A nanobody against a DUF2007 domain

How do you hold on to a protein surface where greasy and aromatic side chains lie among acidic ones? A binder has to cover the first kind without stranding the second away from water and hydrogen-bond partners. That is the problem posed by our target, a DUF2007 domain-containing protein from Maricaulales. Every structure and outcome here is a computer prediction, untested by experiment.

The target sequence is: MKEIIRTNDVVFLSYAEMVLRDAGLHPVIFDNHSSVLDGSVIAIQRRLMVLDEEENEARETVLAIKKEYDTDND

The starting nanobody is: QVKLEESGGGLVQAGRSLRLSCAASEHLSSFKLMGWFRQAPGKERESVAVIVMSSGRTSYADSVKGRFTISRDNAKKTLYLQMNSLKPEDTAVYYCAAHRSRSSSSLSWGQGTQVTVSS

In silico complex, binder last:
Amino acid sequence: MKEIIRTNDVVFLSYAEMVLRDAGLHPVIFDNHSSVLDGSVIAIQRRLMVLDEEENEARETVLAIKKEYDTDND
Amino acid sequence: QVKLEESGGGLVQAGRSLRLSCAASEHLSSFKLMGWFRQAPGKERESVAVIVMSSGRTSYADSVKGRFTISRDNAKKTLYLQMNSLKPEDTAVYYCAAHRSRSSSSLSWGQGTQVTVSS
């Protein structure tokens, strides 16, 4: 599998996963636990992964999402 | 500091509907992305529905597609979740979340509203 996104922005990550699934891709999210001492999640980064053959389409889709997401004025 | 306040939760029978509200302390145009999340006891928080504020594009978790609708009222600074055909598995604390347009670490959460669906 190929890593497309690594972030702690769970809202963006969830949106990207939903859009990729709607496009017929197979995203999977892996947790990357780095430090959880008291049940608080401080440094968790999550990884959005796709099948190896989906990498190019997934990266283009995420790029389009970021362009739409980063537009301040419609 | 952005404040988000959820309301509209409660105890309802399966098959009925609820509408959740998330009132924001500032205009919704300040956010690039807003969404609803939920967390059932003993489970991880999961995404339910997300809306891109610039385009109005929405996406839903498979488990709620066709039953839940995210929407907004910019004049009232409020995000909504219409939840139809509720099931016991929809029982959770529902959270509103928003990501600002100008800050890299600007994810904001509400305090949550409890939804309990009885059979």

Residues are numbered sequentially along each chain, without an antibody numbering scheme. CDR1, CDR2 and CDR3 are the nanobody's binding loops. At the outset, the model cannot place it on the target with confidence.

We begin with Val50 to Phe and Val52 to Met in CDR2, and Leu107 to Val in CDR3. This variant's predicted binding is far above that of the start, and all three changes are kept. A defined complex appears. Phe50 lies against the target's Ser14, Tyr15 and Met18, Met52 against Tyr15, Glu68 and Tyr69, and Val107 against Val11. The larger CDR2 side chains plausibly cover more of the helical surface, though the three changes share the credit.

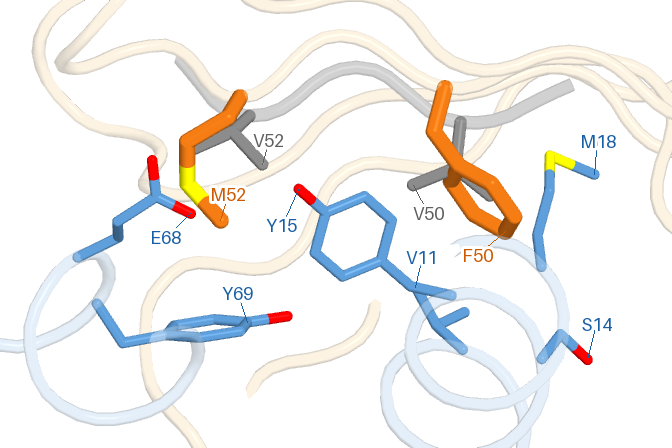
Val50 to Phe and Val52 to Met near target Tyr15, Met18 and Tyr69, with old side chains gray, new ones orange and target residues blue. Each close-up shows one of several predicted models, with close polar atoms joined by dashes; a bond that most other predictions lack is treated as absent in the text.

Next come Leu33 to Ile in CDR1 and Met52 to Gln. The prediction is a large drop in binding, so neither is kept. Both original residues touch the target's Tyr15 and Tyr69, and the variant has no reliable placement. Branching nearer the backbone at 33, or a polar amide at 52, may fit those rings poorly.

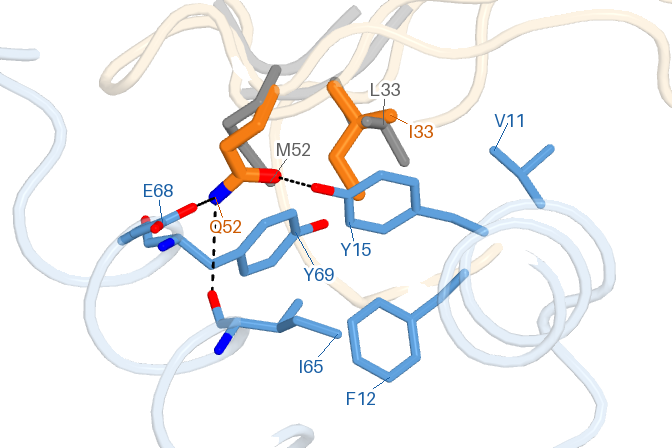
Leu33 to Ile and Met52 to Gln near target Tyr15, Glu68 and Tyr69.

With Ala97 to Met in CDR3, predicted binding seems weaker, and Ala stays. Methionine reaches the target's Val11, where alanine has no lasting contact, and CDR2 gains hydrogen bonds to Glu68. But the binder's Ser29 and Phe31 lose their backbone bonds to Asn73, and framework Phe37 leaves Ser14. The extra bulk may shift the whole fit.

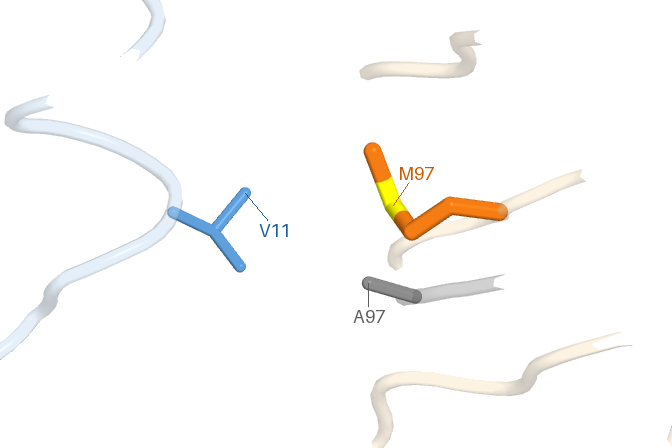
Ala97 to Met beside target Val11.

Take Lys32 to Trp in CDR1 with Ser54 to Thr in CDR2. The modelled outcome is no real change, and we keep neither. Lysine touches the target's Tyr69 and bonds to the Thr71 backbone, whereas tryptophan spreads across Phe12, Tyr15, Ile65 and Tyr69. Position 54 trades contact with Thr71 for a hydrogen bond to Glu68. CDR1 loses its backbone bonds to Asn73, so gains and losses may cancel.

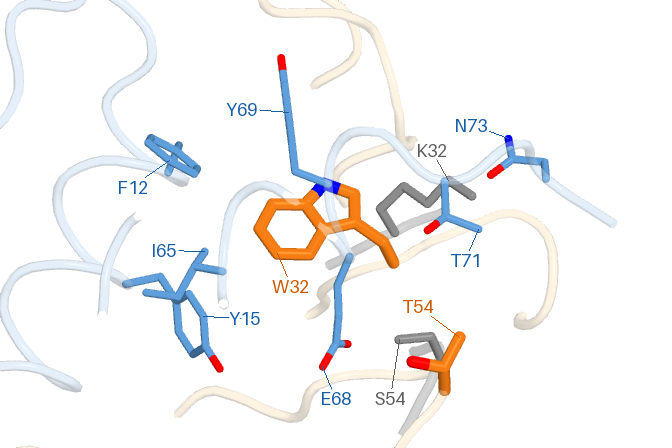
Lys32 to Trp and Ser54 to Thr near target Phe12, Tyr15, Glu68 and Tyr69.

If CDR3 receives His99 to Ser and Ser104 to Gly, the nanobody is expected to bind more strongly, and both go forward. Serine preserves histidine's hydrogen bonds to the target's Asp9 and Tyr69, while position 104 stays peripheral, near Asn8. The binder's Leu33 now also reaches Val11 and Phe12, although Trp109 leaves Val11. Perhaps the smaller residues let the surfaces settle closer.

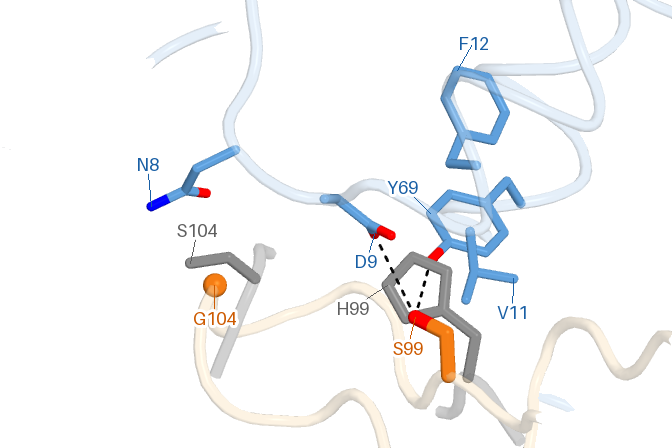
His99 to Ser and Ser104 to Gly near target Asn8, Asp9, Val11 and Tyr69.

Were we to make Ser54 to Thr and Gly104 to Arg, predicted binding would stay about the same, so we move on without them. Threonine turns a glancing contact into a hydrogen bond with the target's Glu68 backbone, arginine finds no lasting partner, and CDR1's backbone bonds to Asn73 disappear.

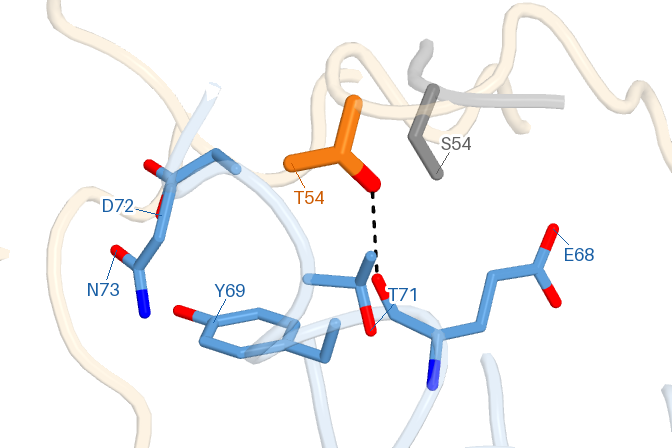
Ser54 to Thr near target Glu68 and Asn73.

Now consider Phe50 to Ala, Arg57 to Leu and Ser59 to Tyr, all in CDR2. The prediction falls below the best design so far, and they are dropped. Alanine retains only Tyr15 of phenylalanine's three target partners, and Leu57 merely grazes that ring. Tyr59 covers Tyr15, Met18, Val19 and Asp22 but gives up serine's hydrogen bond to Asp22. The new ring apparently cannot make up for what is removed.

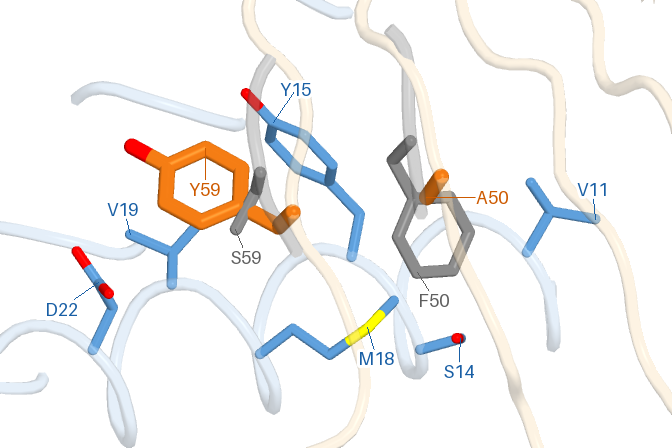
Phe50 to Ala and Ser59 to Tyr near target Tyr15, Met18, Val19 and Asp22.

For Ser55 to Tyr with Arg57 to Leu, both in CDR2, computed binding decreases, and neither stays. Tyrosine rests against the target's Glu68 without serine's hydrogen bond, and leucine removes a positive charge from near that acid. Either could leave the carboxylate less well satisfied.

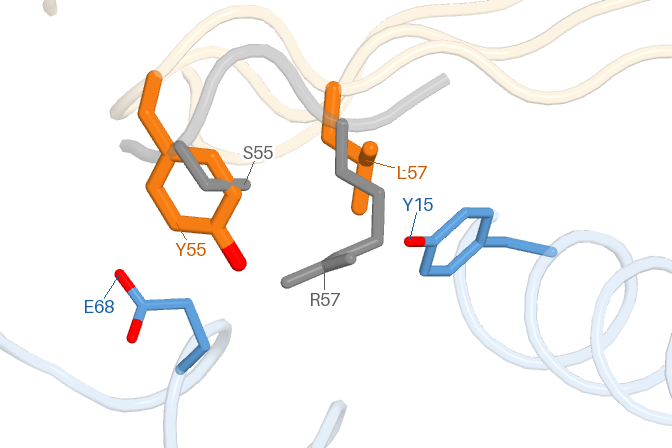
Ser55 to Tyr and Arg57 to Leu near target Tyr15 and Glu68.

With Phe50 to Val, Met52 to Ala and Ser99 to His, predicted binding looks far weaker, and we discard the variant. The model no longer settles on a complex. Histidine at 99 was compatible with one earlier, so the likelier cause is shrinking both side chains that cover the target's Tyr15.

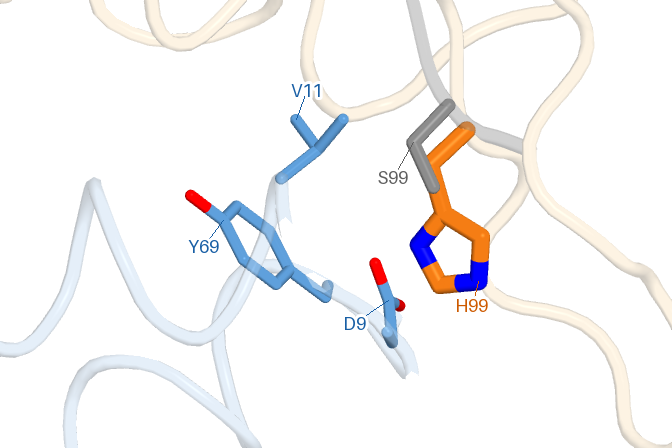
Ser99 to His near target Asp9, Val11 and Tyr69.

The expected outcome of Leu33 to Trp with Ser55 to Arg is a large loss of binding, and both are rejected. Leucine sits among the target's Val11, Phe12, Tyr15 and Tyr69, and serine bonds to Glu68, but the variant cannot be placed reliably. Tryptophan may be too big for that space, though arginine could also contribute.

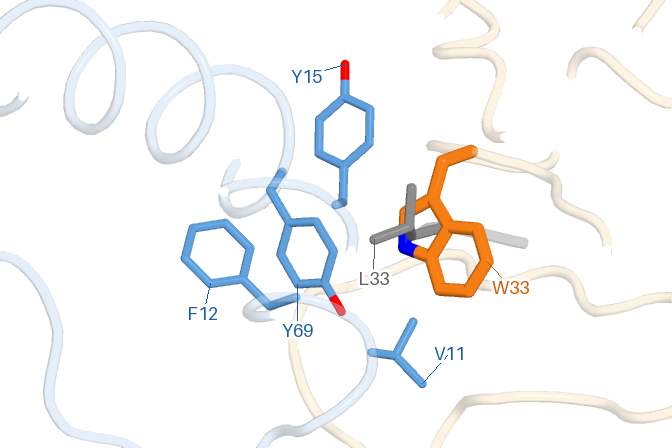
Leu33 to Trp among target Val11, Phe12, Tyr15 and Tyr69.

If we make Phe50 to Val, Met52 to Phe and Ser99 to Asp, the nanobody is predicted to bind about as strongly, and the best design so far stands. Valine still touches the target's Tyr15 and Met18, and Phe52 keeps methionine's partners, so a ring at 52 may offset a smaller residue at 50. Asp99 retains the hydrogen bond to Tyr69 but loses the one to Asp9, now a neighbor of the same charge.

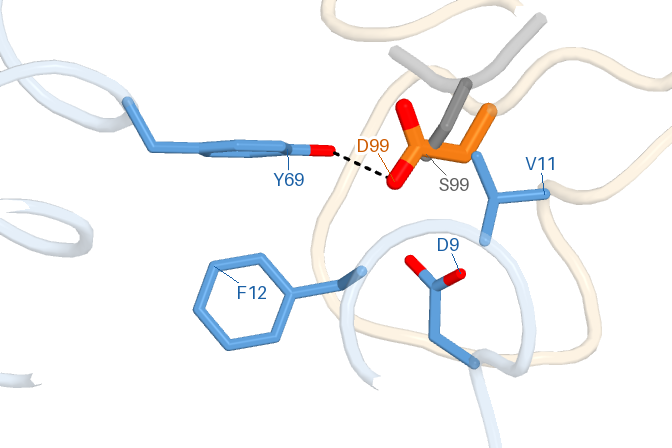
Ser99 to Asp near target Asp9 and Tyr69.

With Ser55 to Asp and Arg57 to Leu, binding would probably suffer in the model's view, so both are set aside. A hydrogen bond to the target's Glu68 gives way to two acids side by side, and Leu57 has no lasting contact. Repulsion is a reasonable explanation, but the arginine's removal may matter too.

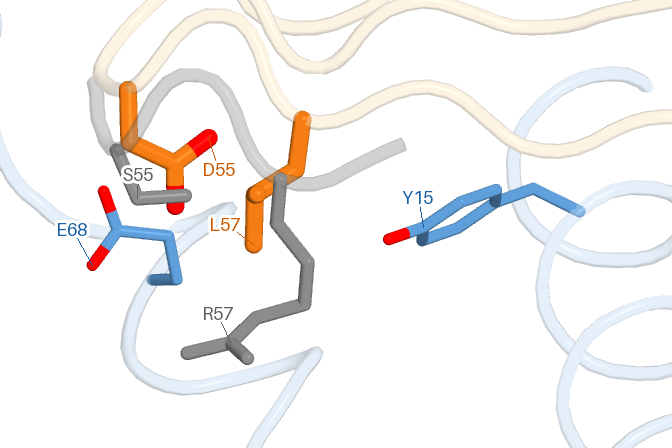
Ser55 to Asp and Arg57 to Leu near target Tyr15 and Glu68.

Ser99 to Leu with Arg102 to Tyr, both in CDR3, ranks far below the best design so far in predicted binding, and is dropped. Leucine touches the target's Asp9, Phe12 and Tyr69 but cannot make serine's hydrogen bonds. Tyr102 leans on Tyr69, sacrificing arginine's salt bridge to Asp70. Nonpolar contact seems a poor substitute for these polar links.

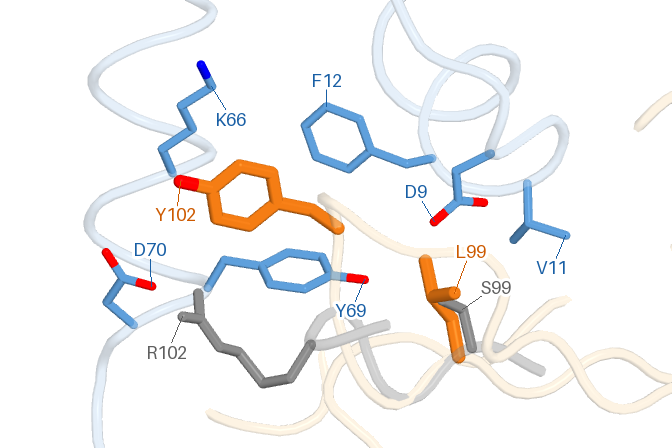
Ser99 to Leu and Arg102 to Tyr near target Asp9, Tyr69 and Asp70.

For Phe50 to Thr alone, the prediction is a decrease in binding, so Phe stays. Threonine touches the target's Tyr15 but loses Ser14 and Met18. Farther away, the binder's Ser99 loses its bond to Tyr69, and Val107 leaves Val11. With Met at 52, the ring appears to help seat the whole interface.

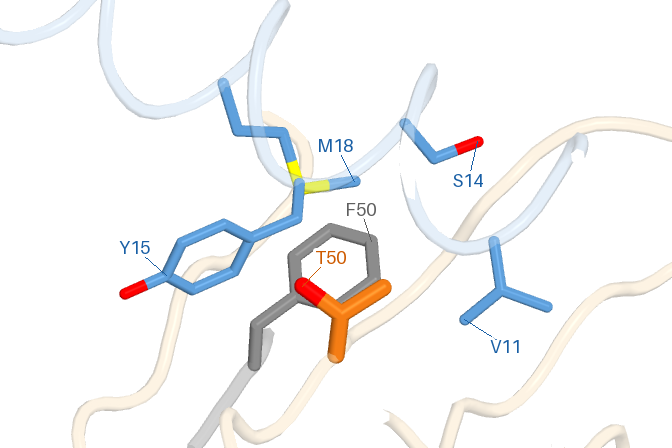
Phe50 to Thr near target Ser14, Tyr15 and Met18.

With Arg100 to Ser in CDR3, predicted binding appears stronger, and this becomes the best design so far. Arginine has no lasting target contact, whereas serine's backbone forms a hydrogen bond to the target's Tyr69. The binder's Arg57 also comes against Glu68, while Ser59 loses its bond to Asp22. Since the new bond comes from the backbone, the smaller side chain probably helps by letting the loop adjust.

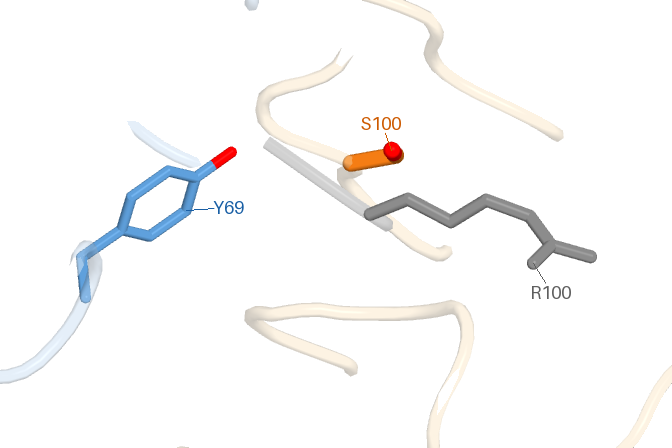
Arg100 to Ser beside target Tyr69.

The computed result of Lys32 to Arg with Leu33 to Tyr is a large loss of binding, and neither is retained. Position 32 switches its hydrogen bond from the target's Thr71 to Tyr69. Tyr33 reaches Ile65 but loses leucine's contact with Tyr69, and CDR1's backbone bonds to Asn73 vanish. A larger ring at 33 may displace the loop, although we cannot separate the two changes.

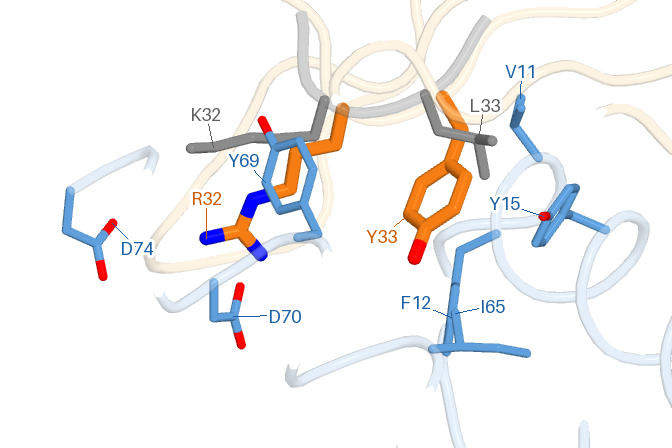
Lys32 to Arg and Leu33 to Tyr near target Phe12, Tyr15, Ile65 and Tyr69.

If we make Met52 to Ala alone, the nanobody is expected to bind less strongly, so Met stays. Alanine only brushes the target's Tyr15 and Glu68 and misses Tyr69. The binder's Leu33 also leaves Phe12, and Arg57 leaves Glu68. This suggests that position 52 needs enough bulk to span the two tyrosines.

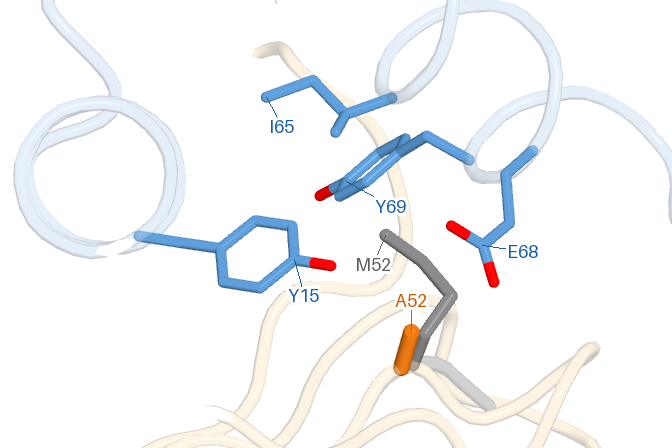
Met52 to Ala near target Tyr15, Glu68 and Tyr69.

With Met53 to Ile in CDR2 and Ser105 to Gly in CDR3, predicted binding would be essentially untouched, and neither is adopted. Before and after, position 53 only skims the target's Asn73 and position 105 its Asp9, with glycine also near Asn8. Both seem too peripheral to matter much.

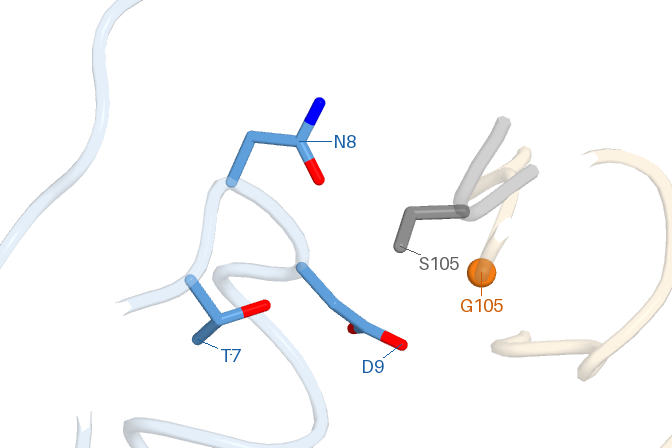
Ser105 to Gly near target Thr7, Asn8 and Asp9.

The best design overall therefore carries Val50 to Phe, Val52 to Met, His99 to Ser, Arg100 to Ser, Ser104 to Gly and Leu107 to Val. Its interface is modelled with confidence, and its predicted binding is far better than at the start.

Its sequence is: QVKLEESGGGLVQAGRSLRLSCAASEHLSSFKLMGWFRQAPGKERESVAFIMMSSGRTSYADSVKGRFTISRDNAKKTLYLQMNSLKPEDTAVYYCAASSSRSGSSVSWGQGTQVTVSS

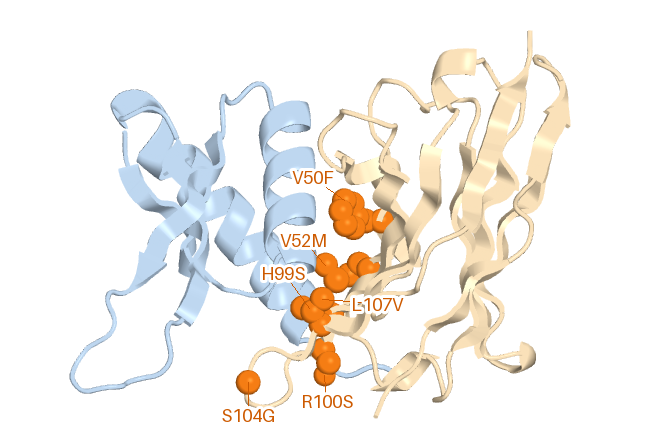
The final complex, with the target pale blue, the binder pale orange and side chains that differ from the start as orange spheres.

So what does this target want? The predictions favor a fitted hydrophobic cover over its Val11, Phe12, Tyr15, Met18 and Tyr69. The binder supplies this with Leu33, Phe50 and Met52, supported by Val107 and framework Phe37 and Trp109. At least one of positions 50 and 52 should be large and nonpolar, while leucine is preferred at 33, where every replacement was part of a variant that fared far worse.

Around that center, the predictions favor polar partners: a small hydrogen-bonding residue at 99 for the target's Asp9 and Tyr69, Ser55 and Arg57 for Glu68, and a CDR1 backbone able to reach Asn73. Serine at 100 is favored for a backbone bond to Tyr69. They argue against shrinking 50 and 52 together, adding bulk at 33 or 97, and exchanging the polar residues that face Asp9, Glu68 and Asp70 for greasier ones.